# Tuning an antibody Fv against a Tumebacillus HMA domain protein

The target is an HMA domain-containing protein from Tumebacillus: MATGKFILQGMKGEDDAKRVDETLRGVWGIQDVNLHVEKAEVNFRYDERAASYQDLKQALIDQGFGVVEGRMSDGQRL

The starting binder is an antibody Fv with a heavy chain (HC) and a light chain (LC): VH: EVKLVESGPELKKPGETVKISCKASGFTFTDYVMNWVKQAPGKGLKWMGWIDAENGETTYADDFKGRFAFSLETSASTAYLQINNLKNEDTATYFCARAEEPGAPMDYWGQGTTLTVSS VL: DIVMTQAPATLSVTPGDRVSLSCRASQSVLKRLYWYQQKSHESPRLLLKYADESISGIPSRFSGSGSGSDFTLTINSVEPEDVGMYYCQNDFDIPPTFGGGTKLEIK

The two are predicted to dock like this:
Amino acid sequence: MATGKFILQGMKGEDDAKRVDETLRGVWGIQDVNLHVEKAEVNFRYDERAASYQDLKQALIDQGFGVVEGRMSDGQRL
Amino acid sequence: EVKLVESGPELKKPGETVKISCKASGFTFTDYVMNWVKQAPGKGLKWMGWIDAENGETTYADDFKGRFAFSLETSASTAYLQINNLKNEDTATYFCARAEEPGAPMDYWGQGTTLTVSS
Amino acid sequence: DIVMTQAPATLSVTPGDRVSLSCRASQSVLKRLYWYQQKSHESPRLLLKYADESISGIPSRFSGSGSGSDFTLTINSVEPEDVGMYYCQNDFDIPPTFGGGTKLEIK
């Protein structure tokens, strides 16, 4: 299991938020998706044996979003 | 306590090179991103780019692609800004500013390094 | 690039006044908007993040509001030490961009 964070560019409203959520949840191996619409951020967990971080990023790019790779500094224990 | 201490004022001539340092303390340097911000005399703030202290990856604003280079000395918790082939318009105060990640707010700033470029 | 427009350019006030500083973005930045204070001969300091979230160590008289493209920094009761420049900044897109600033001064 791996975690990731994207900062999304081009997200204009609630319809785009739904598209982001649906796009990530449609990737084989996605486990959790937590979208922070007002901050244009999405946190996720995935099975790296099924999908790569780059696969998830590309899925959003294919939907027309700009994607900045965030860092899950989750404030814990790293 | 989190601190960013920049190197002292610089007086240079056009065509010369300058290297400004930003020494970090009070936090794990490699967990953060270091931004560089330019402020020309009497002007506002202009983002120059960042360097990710975790992996050394850089991003430059378009106006700062070319003569400007960010680097790190991780063992010294220090970020560097080098400006080659100095021009009069490079006269400014240069700030380093830390952020938790790319695209995060700049929560701690250095005191600024004043650079004067004149003939 | 996203253009950040601040108004007024200069604001002259009396201590104790409630003041509001405007920041407008050329497109929606959602809540990816930050406020900084820069006193004379000092570096900027972060006042508020994500438009309205407080920062530890910043006086409670500073508050923010707005989302999308219109944002306001409010100083509930201005104190003499609040003199300086105030900048808004977005990081919704690359490059992050700052507004031109509002100068706050005491009459």

The site on the target spans strand residues K5, I7 to Q9, A40, E41, V68 and E69, the helical stretch V37 to K39, and loop residues G10, M11, G70 to S73, R77 and L78. Numbering is sequential along each chain and follows no antibody scheme.

Every structure and outcome here is computed, and none is measured. Each variant is built on the best design so far, the incumbent, and compared with it. The starting Fv has no reliably modelled position on the target, so its residues have no known contacts.

## The CDRs of both chains

The first variant combines HC E54L in CDR-H2 with LC R32Q in CDR-L1 and LC Y50W in CDR-L2. It is likely a poorer binder than the incumbent. Two charges are gone and a ring is larger, but the complex remains unresolved, so no contact explains the result.

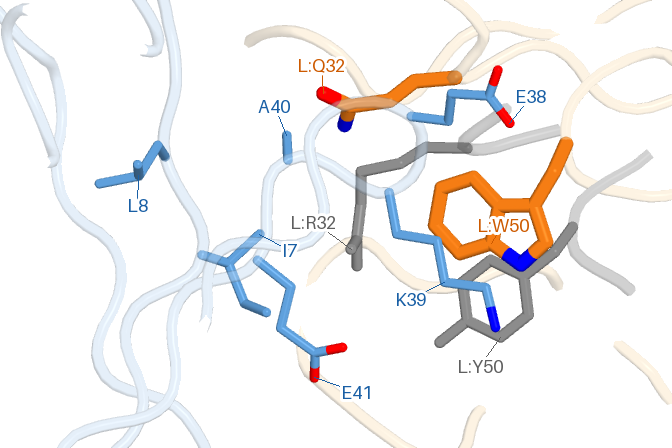
LC R32Q and Y50W near target I7, L8 and E38 to E41, with old side chains in gray, new ones in orange and target residues in blue. These views use one predicted model apiece and draw its polar contacts as dashes; a bond that most other predictions lack is treated as absent in the text.

Next the binder is changed by HC Y32F in CDR-H1 and LC Y50D/F92E in CDR-L2 and CDR-L3. The predicted effect on binding is impairment. Two LC aromatics have become acids, though without a dependable placement the cost cannot be traced to them.

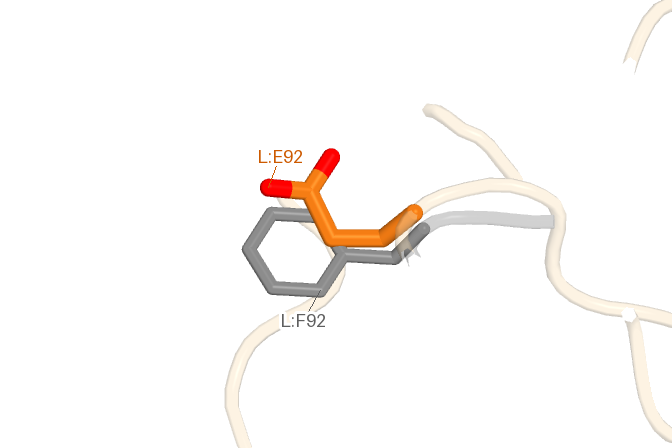
LC F92E, with the old binder laid onto the new pose and no target residue close enough to draw.

LC L30I moves a side-chain branch closer to the backbone of CDR-L1. On this prediction, the swap would make binding weaker. Size and hydrophobicity are preserved, so shape may matter here, but the model offers no trustworthy contacts to confirm it.

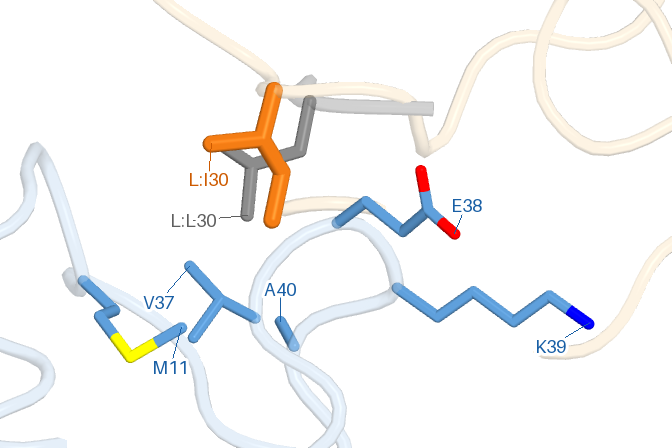
LC L30I beside target M11 and V37 to A40.

Another variant puts aliphatic side chains into both CDR1 loops, with HC Y32L and LC R32V. It is predicted to underperform the incumbent in binding the target. Its placement is still uncertain, and the two swaps cannot be separated.

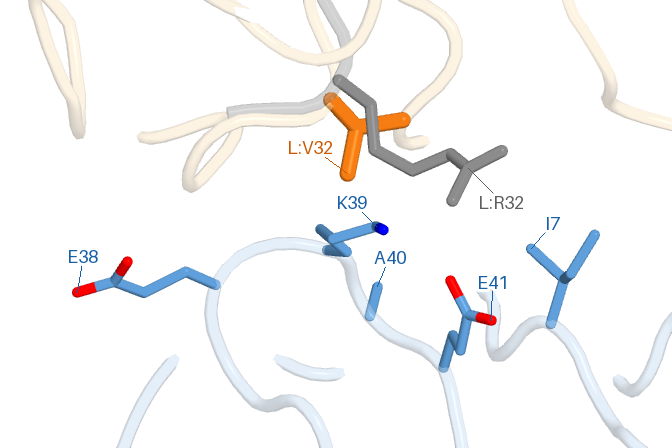
LC R32V near target I7 and E38 to E41.

HC V33W/P102R and LC Y50W enlarge side chains in CDR-H1, CDR-H3 and CDR-L2. Toward the target, this variant is computed to be the weaker binder. The added bulk yields no settled complex, and the starting design stays in place.

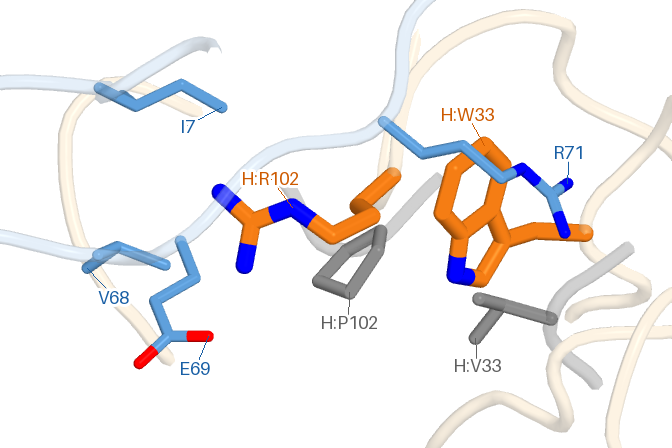
HC V33W and P102R near target I7, V68, E69 and R71.

HC D31E/E54W lengthens an acid in CDR-H1 and replaces one in CDR-H2 with an indole. The variant shows improved predicted binding and becomes the incumbent. The Fv now has a well-defined position: the backbone of HC E31 hydrogen bonds to target R71, and HC W54 rests against target R77. Tryptophan offers a broad face to an arginine side chain, which may help seat the HC, although neither swap is tested alone.

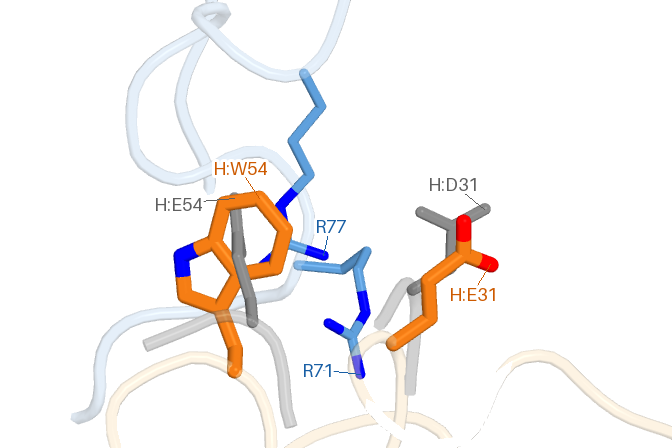
HC D31E and E54W with target R71 and R77.

## CDR-L1 and CDR-L3

LC K31H/F92E/D93Q alters both loops. In the incumbent, LC K31 lies against target E38 and shares a backbone-to-backbone hydrogen bond with it. LC F92 grazes target Q9, G10, M11 and A40, and LC D93 brushes Q9 and G10. The variant is likely a poorer binder than the incumbent, and its placement becomes uncertain. Histidine could in principle keep the backbone bond, but it lacks lysine's reach and dependable positive charge beside an acid. The CDR-L3 swaps may also contribute.

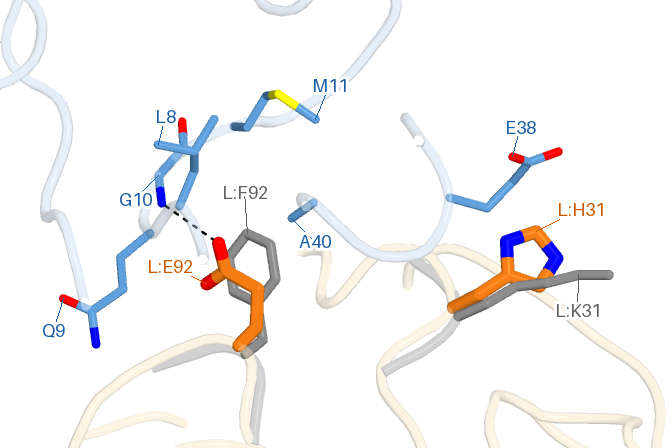
LC K31H and F92E near target L8 to M11, E38 and A40.

The binder is then changed by LC L30I/K31L, where L30 sits against target E38 and A40 and K31 holds its contacts with E38. What follows for predicted binding is severe impairment, with no clear binding mode left. LC L30I is also unfavorable alone in the starting design, and both variants that remove LC K31 fare poorly. This suggests that the stretch facing target E38 suits its original leucine and lysine.

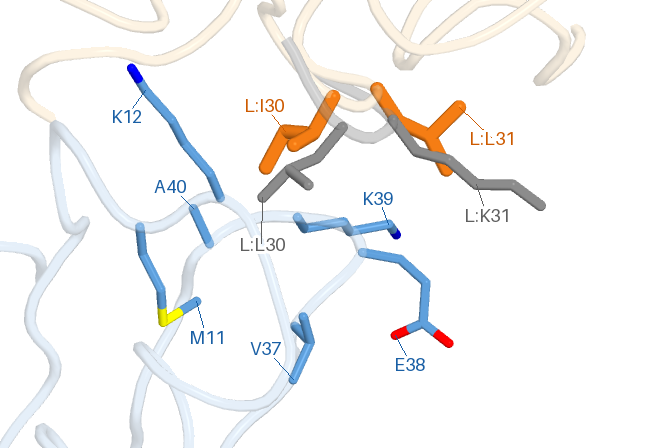
LC L30I and K31L beside target M11, K12 and V37 to A40.

## CDR-H3 and the LC loops around target K39

HC G103L adds a side chain in CDR-H3, where the glycine only just reaches target I7. On this prediction, the swap would make binding much stronger, and it is carried forward. The leucine nestles against target I7 and V68, probably covering a hydrophobic patch on the strands that glycine leaves open. HC E101 gives up its packing against target G70 and R71, evidently an affordable loss.

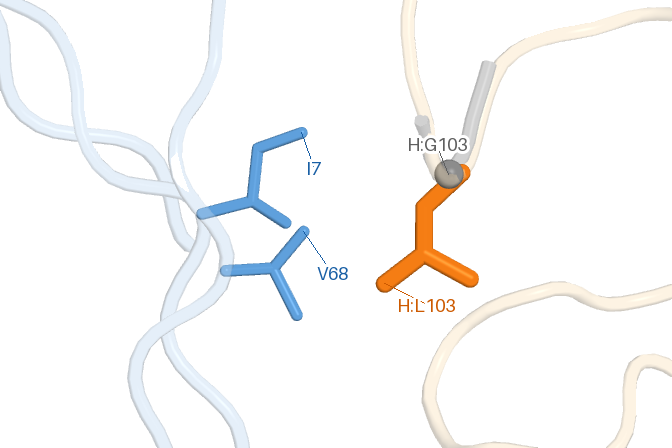
HC G103L with target I7 and V68.

The next variant carries LC R32A/Y50R. Both original residues lean on target K39, and LC R32 also hydrogen bonds to the K39 backbone and forms a salt bridge with target E41. The variant is predicted to fall far short of the incumbent in binding, and the model can no longer place it reliably. Alanine cannot supply arginine's polar contacts, while an arginine at LC 50 would bring positive charge toward the target lysine. Either could account for the loss.

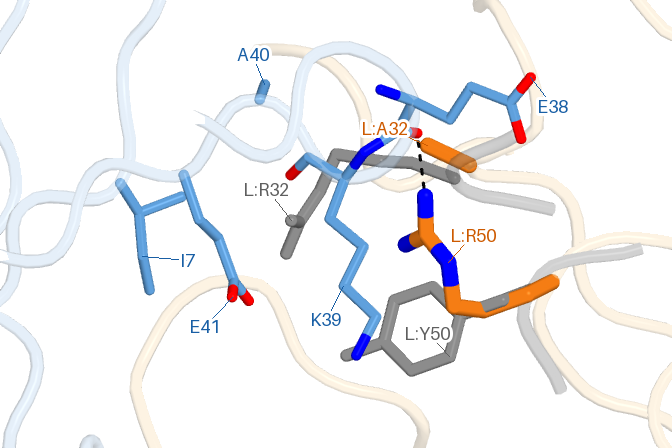
LC R32A and Y50R near target I7 and E38 to E41.

HC E101D with LC R32W/I94T again involves the arginine that engages target K39 and E41. HC E101 forms a salt bridge with target K5, touches I7, hydrogen bonds to the R71 backbone and sits near the like charge of E41. LC I94 makes only glancing contact with target Q9 and V68. This variant is computed to be much the weaker binder, with no stable placement. Tryptophan cannot replace the salt bridge to target E41, which makes LC R32W a plausible but unisolated cause.

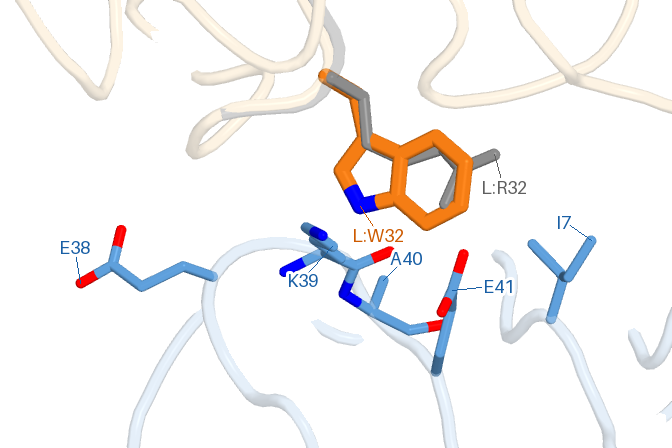
LC R32W near target I7 and E38 to E41, with the variant laid onto the earlier design's pose.

LC Y50F removes the hydroxyl from the ring that lies against target K39. The variant shows essentially unchanged predicted binding, and the incumbent stays. Phenylalanine keeps the same contact, so the hydroxyl appears dispensable.

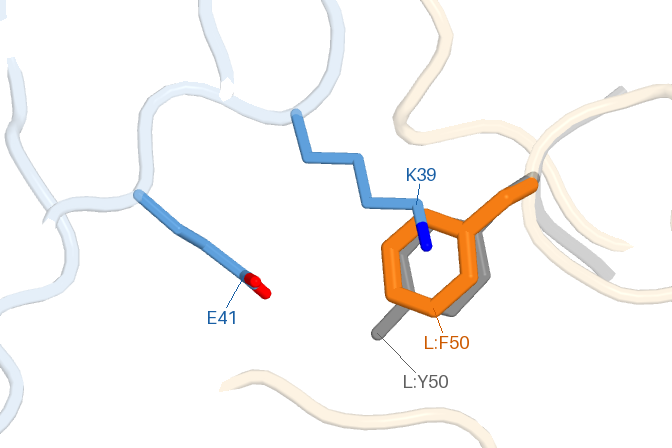
LC Y50F with target K39 and E41.

## The CDR3 loops

HC E100W replaces an acid that makes only faint contact with target R71. The variant is likely on par with the incumbent as a binder and is not kept. The tryptophan lies along target R71 and S73, and its backbone hydrogen bonds to R71. HC E101 regains contact with target G70, but HC W54 loses its packing against R71, so gains and losses may cancel.

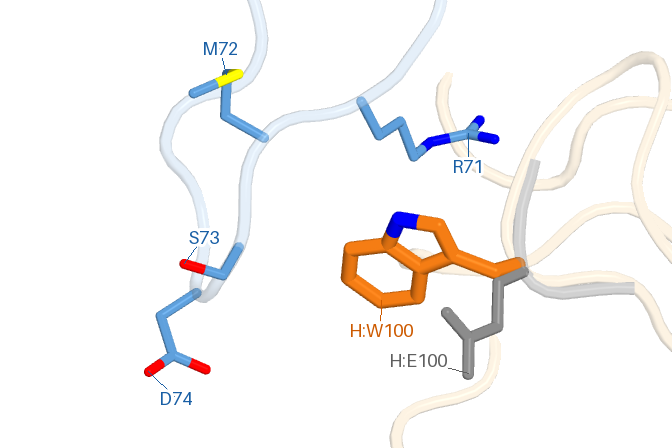
HC E100W beside target R71 to D74.

The binder is next changed by HC E100W together with LC F92R/D93Q. HC E100 again starts at the edge of target R71, LC F92 skims target Q9 to M11, and LC D93 hydrogen bonds to Q9. The predicted effect on binding is enhancement, and all three swaps join the incumbent.

The side chain of LC R92 hydrogen bonds to the backbone of target L8 and M11, and its own backbone bonds to Q9. LC Q93 keeps only a slight touch on Q9. HC W100 covers target R71 and S73 and now also bonds to the R71 backbone. Since HC E100W alone makes little difference, the gain probably depends on the LC pair. Arginine suits exposed backbone carbonyls because it donates hydrogen bonds that phenylalanine, or the glutamate tried earlier, cannot.

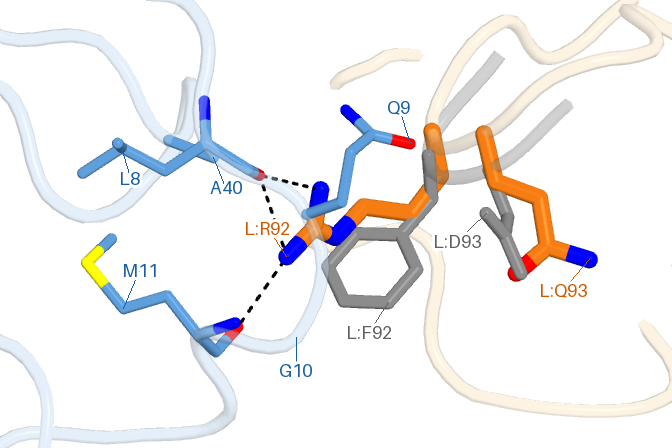
LC F92R and D93Q with target L8 to M11 and A40.

HC L103F comes with LC K49R/Q93R. HC L103 covers target I7 and V68, the framework residue LC K49 has no steady contact, and LC Q93 grazes target Q9. On this prediction, the swaps would make binding much weaker. The phenylalanine keeps target V68 but loses I7, while neither arginine adds a contact. HC W100 does pick up target M72. A flat, rigid ring may fit the patch less well than leucine, though the added LC charge cannot be ruled out.

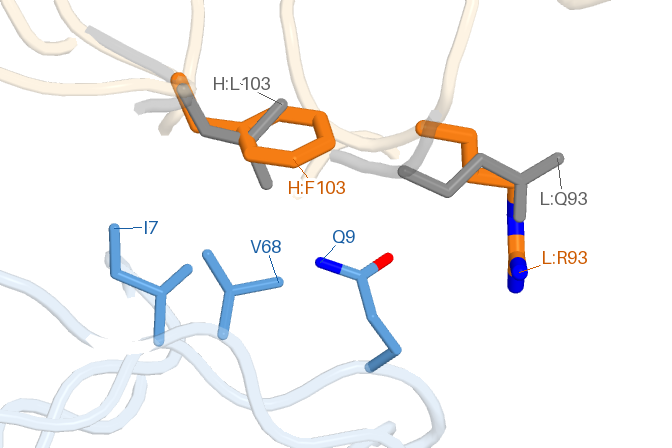
HC L103F and LC Q93R with target I7, Q9 and V68.

HC E101D now appears alone. The glutamate lies against target K5, I7 and G70, forms a salt bridge with K5, bonds to the R71 backbone and sits close to E41. The variant is predicted to roughly match the incumbent in binding, and it is not adopted. Aspartate keeps the salt bridge, the hydrogen bond and the G70 contact. It gives up packing on target K5 and I7 but also withdraws from E41, perhaps an even trade. This tolerance points to the LC swaps in the earlier variant containing HC E101D, although the background differs.

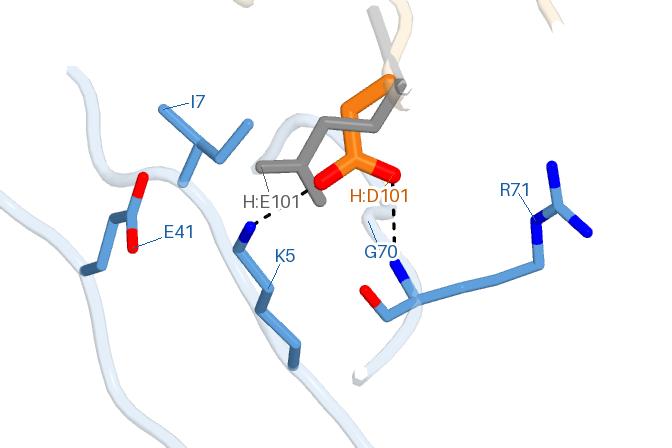
HC E101D with target K5, I7, E41, G70 and R71.

## The CDR2 loops and CDR-H3

LC Y50N/S54N is built from the incumbent, in which Y50 rests on target K39 and S54 has no lasting contact. Toward the target, it is computed to be the weaker binder by a wide margin. LC N50 still reaches K39, but the Fv shifts. LC E53 loses its salt bridge with target K39, HC E101 leaves I7, and HC P102 leaves V68. Given that phenylalanine is tolerated, a six-membered ring at LC 50 may help hold the whole orientation, though LC S54N is not tested separately.

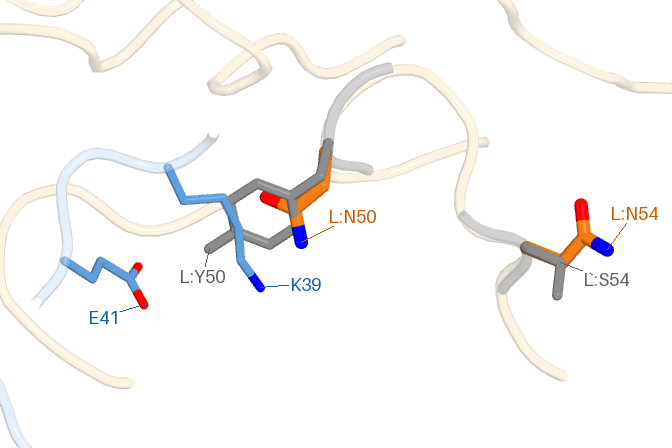
LC Y50N and S54N near target K39 and E41.

HC D52G/R98T/W100S shortens three side chains. HC D52 forms a salt bridge with target R71, HC R98 has no steady contact, and HC W100 bonds to R71 while covering it and S73. The variant shows reduced predicted binding. HC G52 and T98 make no lasting contact, and HC S100 only brushes target R71 and R77. The likely cost is the combined loss of charge pairing and cover around R71, although HC R98 could also be supporting the loop.

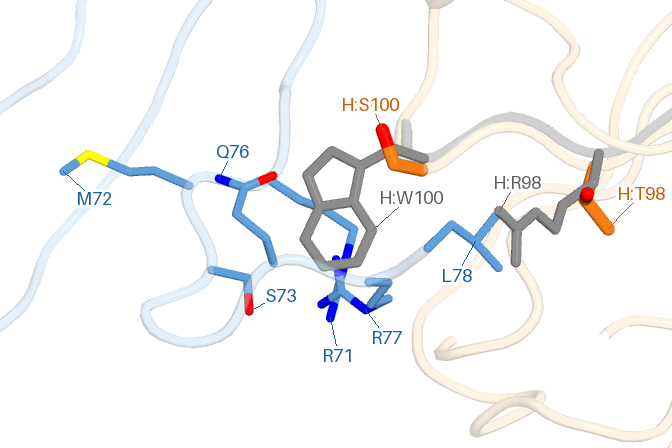
HC R98T and W100S near target R71 to S73 and Q76 to L78.

## The whole interface

The best design carries HC D31E/E54W/E100W/G103L and LC F92R/D93Q. It is predicted to bind far better than the start, with a confidently modelled interface.

Its sequence is: VH: EVKLVESGPELKKPGETVKISCKASGFTFTEYVMNWVKQAPGKGLKWMGWIDAWNGETTYADDFKGRFAFSLETSASTAYLQINNLKNEDTATYFCARAWEPLAPMDYWGQGTTLTVSS VL: DIVMTQAPATLSVTPGDRVSLSCRASQSVLKRLYWYQQKSHESPRLLLKYADESISGIPSRFSGSGSGSDFTLTINSVEPEDVGMYYCQNDRQIPPTFGGGTKLEIK

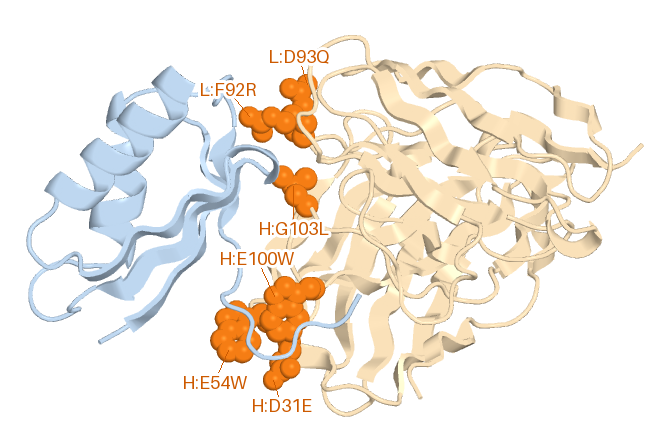
The final complex, with the target in pale blue, the binder in pale orange and side chains that differ from the start as orange spheres.

At the target's hydrophobic strand patch, the predictions favor leucine at HC 103 across I7 and V68, with HC P102 alongside. This is the clearest gain from a single swap. Next to it, either acid at HC 101 serves to pair with target K5.

Around target R71, they favor an acid at HC 52 and, in combination with the CDR-L3 swaps, tryptophan at HC 100. HC E31 and W54 accompany the first well-defined complex, but neither is among the final design's main contacts.

Along target E38 to E41, they favor keeping LC L30, K31 and R32, tyrosine or phenylalanine at LC 50, and the acid at LC 53 that pairs with K39. LC S67 adds a framework hydrogen bond to target E38. The target backbone from L8 to M11 appears to want a hydrogen-bond donor, supplied by arginine at LC 92.

The changes to avoid, mostly judged from combined swaps, are removing the positive charges of CDR-L1, replacing LC L30 with isoleucine, giving up the six-membered ring at LC 50 for another type of side chain, putting an acid at LC 92 or phenylalanine at HC 103, and trimming the side chains that surround target R71.